# A minibinder against a Sphingobacteriaceae nucleotidyltransferase-like protein

The binder covered a largely hydrophobic surface on a nucleotidyltransferase-like protein from Sphingobacteriaceae, comprising an exposed strand edge, neighbouring helices and both ends of the chain. Every structure and binding effect described here was computed, not measured.

Target sequence: MNTLTHLPQKKQEQLAEIVDIICNIADPAMVILFGSHTSDKWVEDEYEERGATYSYISDYDILVVLPEGDREKENEIASKIENKTLKYKNDVSPIVHSFNYVNKGTRNGTVLLS

Starting binder: QLYFTAESVREFLKRILRPLLRRARRRGERVAEEEVILAFYKEPSGNYKGELFRIPVAELEAQ

Folding the sequences together gives this model.
Amino acid sequence: MNTLTHLPQKKQEQLAEIVDIICNIADPAMVILFGSHTSDKWVEDEYEERGATYSYISDYDILVVLPEGDREKENEIASKIENKTLKYKNDVSPIVHSFNYVNKGTRNGTVLLS
Amino acid sequence: QLYFTAESVREFLKRILRPLLRRARRRGERVAEEEVILAFYKEPSGNYKGELFRIPVAELEAQ
Repeated sequence: MNTLTHLPQKKQEQLAEIVDIICNIADPAMVILFGSHTSDKWVEDEYEERGATYSYISDYDILVVLPEGDREKENEIASKIENKTLKYKNDVSPIVHSFNYVNKGTRNGTVLLS
Repeated sequence: QLYFTAESVREFLKRILRPLLRRARRRGERVAEEEVILAFYKEPSGNYKGELFRIPVAELEAQ
């Protein structure tokens, strides 16, 4: 997985684990990581230090796109992901929506992520 | 079934990002020169592929 080479090795391993958890729970069409952890802003929001010293901890911002589903299924899947990722110091904050919901939202100018 | 290519994912991401950029502009928030998005998506093979997308903000605003 060479797409994450800008991140510390520990962070790369955590993200790979989180994506595996999400895929096993949801069988999604897509998993999208947004926010500070995928940009230069991550370097300012979190330090990785040997010996486990942290400046601060920010959430993983993740959008999970399901091939289909309704709001009830979306909420159920989000809860399962949160429960399976409680062990991480960074809060995993999944947003779960069907592909149709995301496309409908983008056509209407709805902001899906904050 | 929902399968993607790198190009179709990139176009999907641009559709998601444009409203966010418009909101940030309206609120006077600082906007980076590019958005960096990690996406794992299902290819026609049925396998997942992870890919890092760099999308210049100028490209978002040109559409």

The binder's first strand paired with the target's strand at Val31 and Leu33, while its helix lay across the target's Met30, Phe99 and Val102.

## The paired strand and its neighbours

The first candidate put leucine in place of Ala39 and glutamate in place of Leu52, and the predicted effect was strongly negative. Leu39 reached the target's Leu4, Val19 and Leu33, while Glu52 still touched its Thr3. However, the binder shifted, and Leu39 took over the backbone pairing with the target's Val31, suggesting that the strand had slipped.

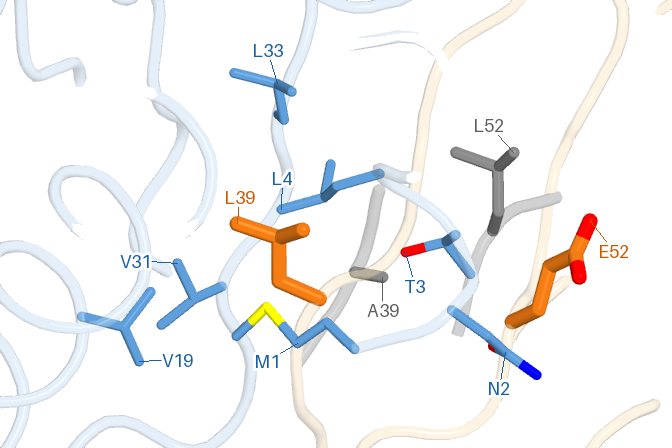
Leucine for Ala39 and glutamate for Leu52 near the target's Thr3, Val31 and Leu33, with old side chains gray, new ones orange and target residues blue. Throughout, dashed lines are the polar contacts of just the one model drawn; the discussion ignores those that don't recur across predictions.

Serine in place of Arg15, with alanine in place of Ile37, left predicted binding essentially unchanged. Ser15 lost the hydrogen bond to the target's Asn103, and Ala37 no longer reached its Phe34, so both contacts seemed dispensable. The starting design stayed.

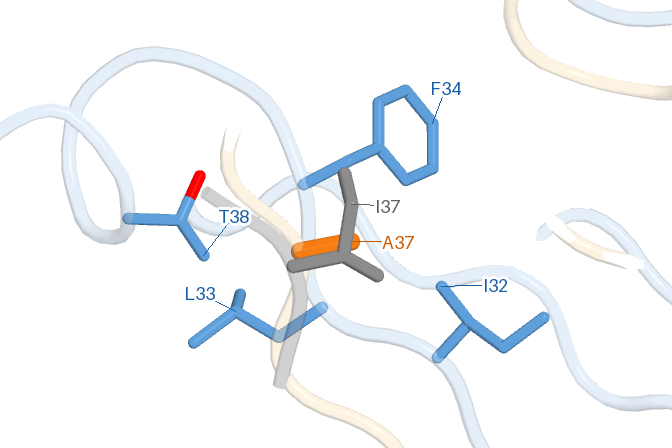
Alanine for Ile37 beside the target's Ile32, Leu33 and Phe34.

With tyrosine in place of Leu38 and valine in place of Phe40, the modelled interaction got stronger. Tyr38 kept leucine's contacts with the target's Leu4 and Leu33. Val40 still met the target's Val19 but gave up its Met1 and Leu33. Backbone pairing held at both positions, and moving the aromatic ring along the strand may have improved the fit. This became the best design so far.

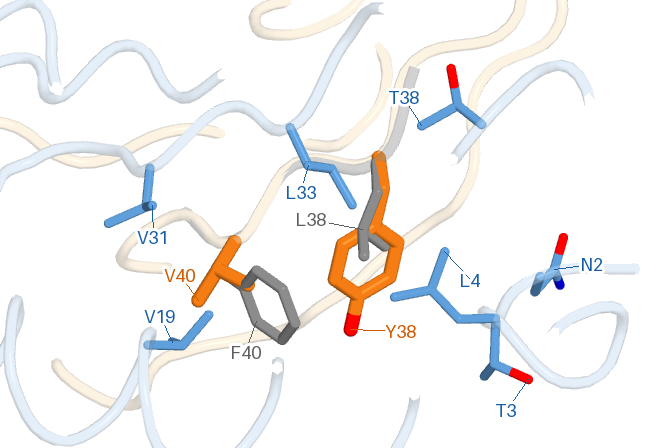
Tyrosine for Leu38 and valine for Phe40 against the target's Leu4, Val19 and Leu33.

## The helix face

A candidate with aspartate in place of Phe12 and serine in place of Glu51 was predicted to bind far more weakly. Phe12 had nestled among the target's Met30, Val65, Phe99 and Val102, whereas Asp12 formed a salt bridge with its Arg107. Position 51 hardly met the target either way, so the vacated hydrophobic patch was the likelier cause.

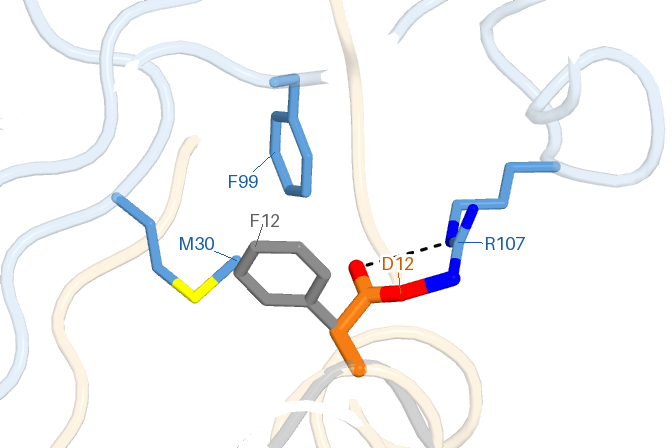
Aspartate for Phe12 with the target's Met30, Phe99 and Arg107, the old binder overlaid on the new pose.

Isoleucine in place of Leu20 and glutamine in place of Arg23 made no appreciable predicted difference and were not kept. Ile20 retained the target's Leu113 but lost its Val111, which Gln23 touched as arginine had. This end of the helix appeared tolerant.

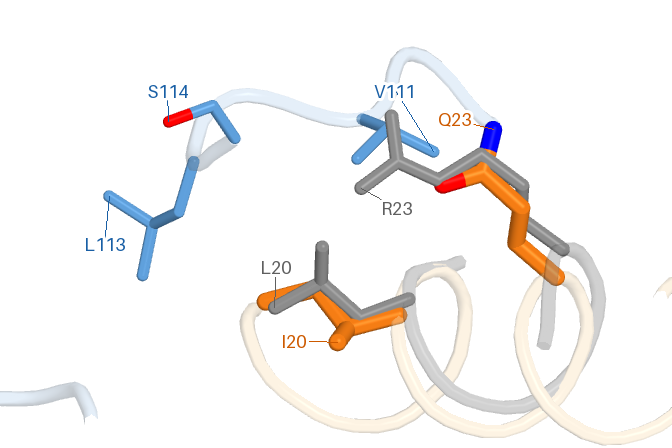
Isoleucine for Leu20 and glutamine for Arg23 near the target's Val111 and Leu113.

Next came valine in place of Pro19 and proline in place of Val36, with a positive predicted effect. Position 19 moved from the target's Gly109 and Val111 to its Thr106. Pro36 still rested against the target's Thr38, though without the backbone hydrogen bond. Removing a helical proline may have eased the helix, and adding one at position 36 may have stiffened the strand, but neither was tested alone. Both were carried forward in the best design so far.

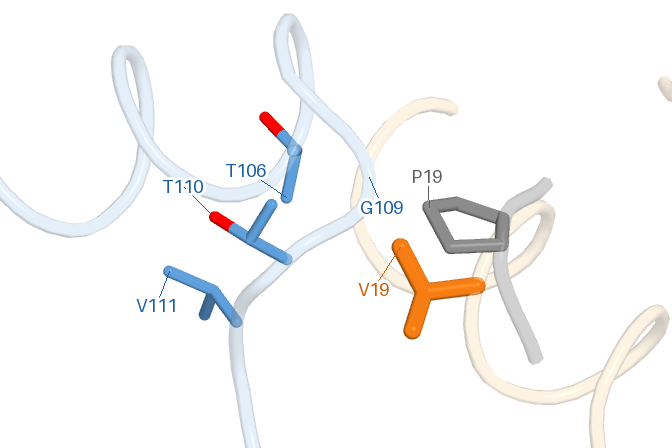
Valine for Pro19 near the target's Thr106, Gly109 and Val111.

## Along the strand edge

Predicted binding held steady with leucine in place of Phe4 and alanine in place of Val40. The binder's Leu4 covered the target's Ala29, Met30 and Phe99, as phenylalanine had. Ala40 lost the target's Val19 but stayed paired with its Val31, suggesting that a small side chain sufficed. Neither substitution was kept.

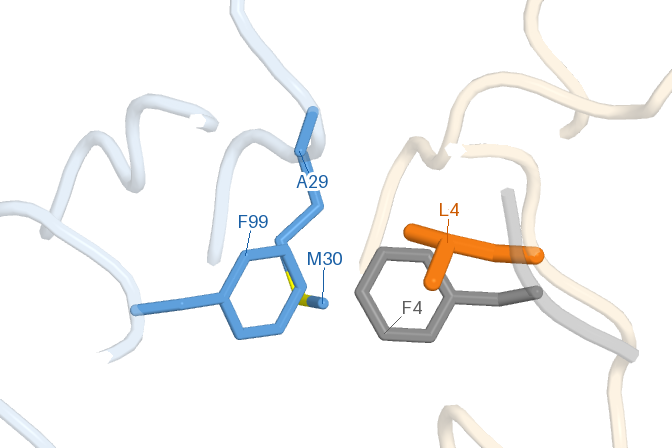
Leucine for Phe4 against the target's Ala29, Met30 and Phe99.

The modelled interaction got weaker with leucine in place of Tyr38 and tryptophan in place of Tyr41. Trp41 touched the target's Met30 as before. Leu38 held its Leu33 but missed Met1 and Leu4, which tyrosine had by now been covering, and that shorter reach may explain the decline.

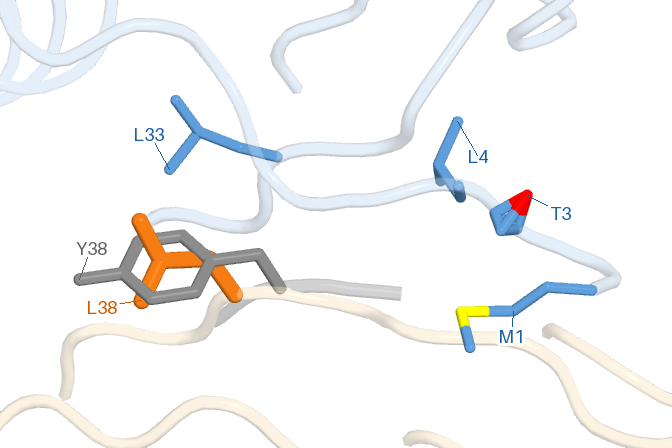
Leucine for Tyr38 near the target's Met1, Leu4 and Leu33.

Glutamate in place of Ile16, together with arginine in place of Lys42, had a strongly negative predicted effect. Arg42 preserved the salt bridge to the target's Asp27 and the backbone bond to its Ala29. Glu16 left the target's Val102 for its Leu112, so a charge on the helix's hydrophobic face was the more plausible cause.

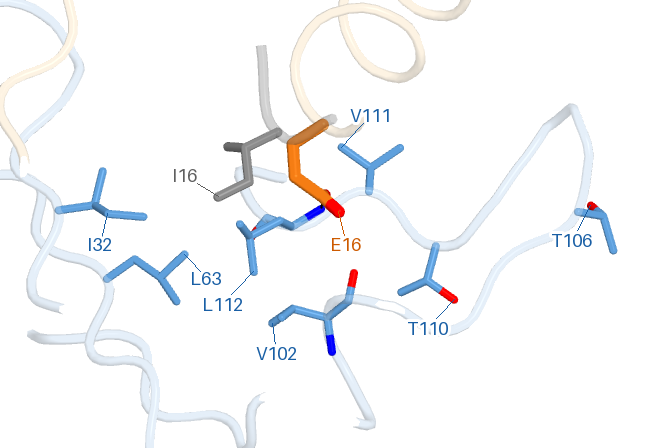
Glutamate for Ile16 among the target's Ile32, Val102 and Leu112.

When a candidate carried glutamate in place of Val40 and leucine in place of Gly50, the modelled interaction became much weaker. Glu40 stayed paired with the target's Val31 but lost its Val19, and Leu50 only grazed its Asn2. Alanine had lost the same contact harmlessly, pointing instead to a charge in nonpolar surroundings or to strain from replacing glycine.

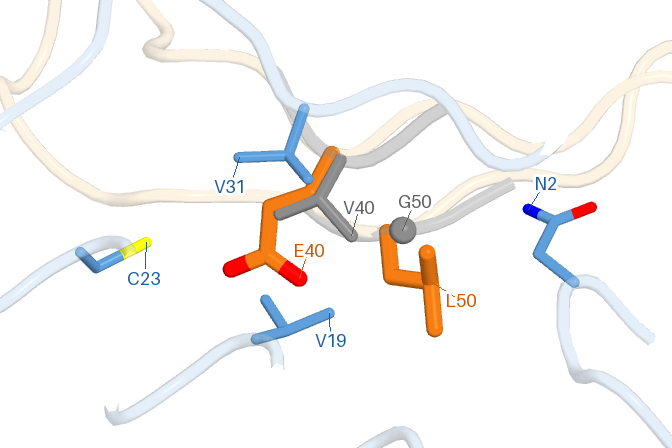
Glutamate for Val40 and leucine for Gly50 near the target's Asn2, Val19 and Val31.

Lysine in place of Arg15 and tyrosine in place of Ala39 gave a binder predicted to bind much more weakly. Lys15 kept the target's Thr106 and hydrogen-bonded to its Asn103, while position 39 moved from the target's Met30 to Ile32. Together with the earlier leucine candidate, this suggested little room at position 39.

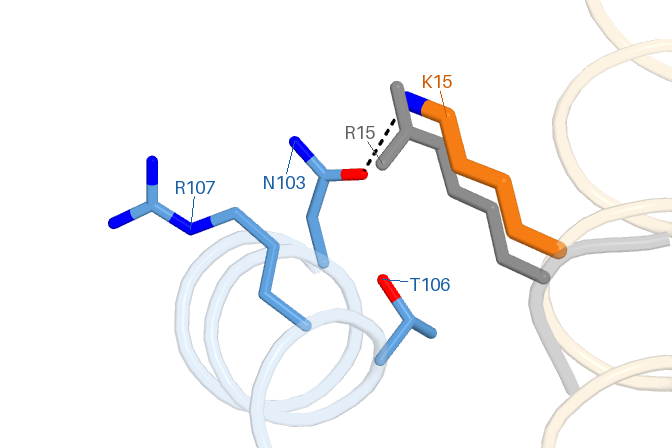
Lysine for Arg15 beside the target's Asn103 and Thr106.

The predicted effect of restoring leucine in place of Tyr38 and phenylalanine in place of Val40 was negative. Leu38 lost the target's Met1, while Phe40 regained Met1 and Leu33. Despite those recovered contacts, the comparison again favored tyrosine and valine as a pair.

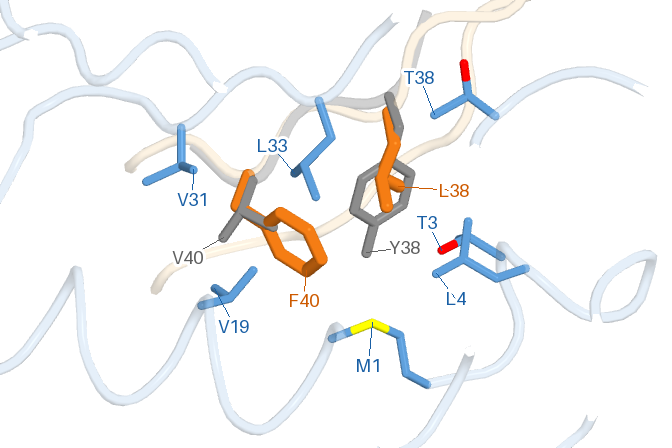
Leucine for Tyr38 and phenylalanine for Val40 against the target's Met1, Leu4, Val19 and Leu33.

With alanine in place of Tyr38 and isoleucine in place of Lys42, predicted binding was far weaker. The complex could not be modelled reliably, so no new contacts could be read. Removing both the ring against the target's Leu4 and the charge facing its Asp27 may have loosened the strand at both ends.

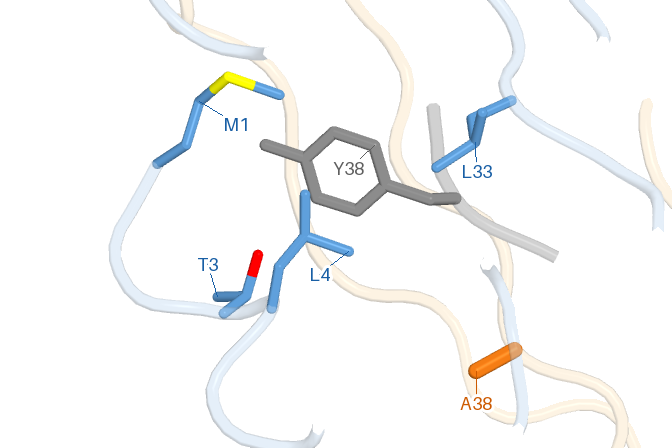
Alanine for Tyr38 near the target's Met1, Leu4 and Leu33, with the variant overlaid on the earlier pose.

Isoleucine in place of Val40 and glutamate in place of Lys42 weakened the modelled interaction sharply. Ile40 reproduced valine's contacts. Glu42 lost both the salt bridge to the target's Asp27 and the backbone bond to its Ala29, and the binder's Tyr48 left the target's Cys23 and Pro28. Repulsion between the acidic side chains was a likely contributor.

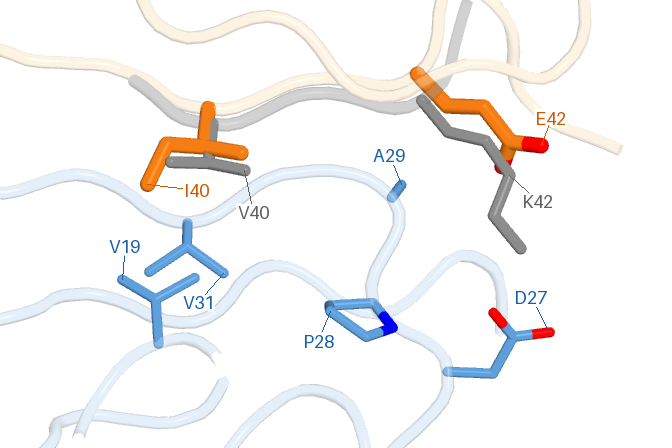
Isoleucine for Val40 and glutamate for Lys42 near the target's Val19, Asp27 and Ala29.

## The binder's N-terminal loop

A candidate with isoleucine in place of Leu2 and leucine in place of Ile37 was predicted to bind more weakly. Ile2 kept the target's Pro67 and Phe99 but lost its Ala29, and position 37 traded the target's Ile32 for Phe34. These modest changes did not clearly explain the result.

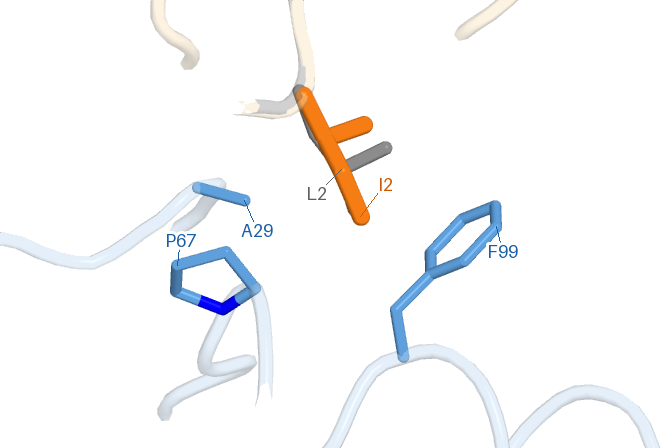
Isoleucine for Leu2 beside the target's Ala29, Pro67 and Phe99.

Phenylalanine in place of Leu2, with aspartate in place of Tyr38, had a negative predicted effect. Phe2 maintained leucine's contacts. Asp38 stayed paired with the target's Leu33 but lost its Met1 and Leu4, again suggesting that the ring's coverage mattered.

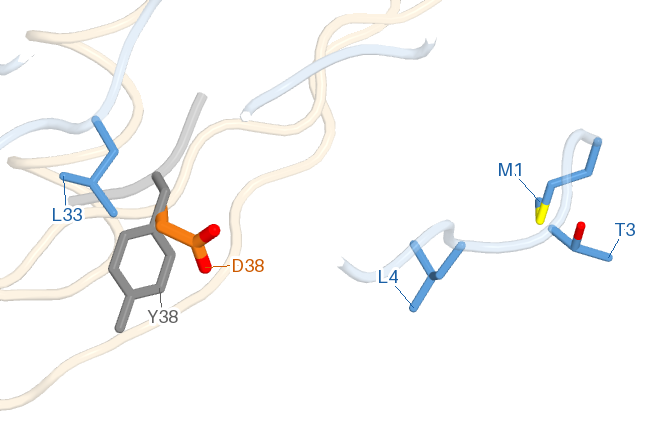
Aspartate for Tyr38 near the target's Met1, Leu4 and Leu33.

## What the target asks of a binder

The overall best design carried Val19, Pro36, Tyr38 and Val40. It was confidently modelled and predicted to bind more tightly than the starting design.

Final binder: QLYFTAESVREFLKRILRVLLRRARRRGERVAEEEPIYAVYKEPSGNYKGELFRIPVAELEAQ

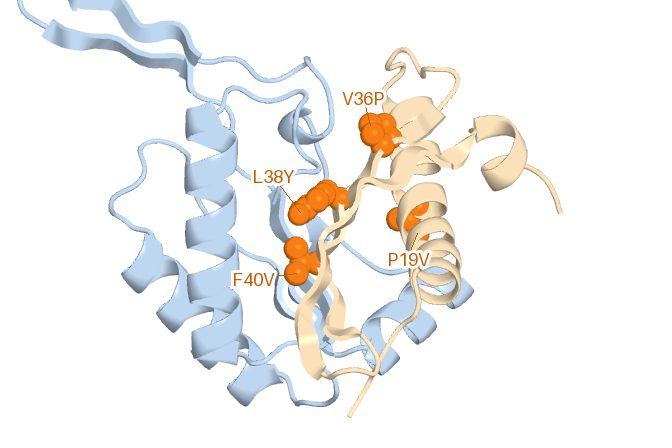
The final complex, with the target pale blue, the binder pale orange and side chains that differ from the start as orange spheres.

Because substitutions came in pairs, preferences at single positions remain inferences. The predictions favor a strand paired with the target's Ala29, Val31 and Leu33. On that binder strand, they favor tyrosine at 38 over the target's Met1 and Leu4, alanine at 39, a small nonpolar residue at 40, and lysine at 42 facing the target's Asp27.

On the binder's helix, they favor hydrophobic Phe12 and Ile16 against the patch around the target's Val102, with Val19 accompanied by Pro36 in the strand. Binder positions 15, 20 and 23 appeared more forgiving. The changes to avoid are bulk at binder position 39 and acidic side chains at 12, 16, 38, 40 and 42.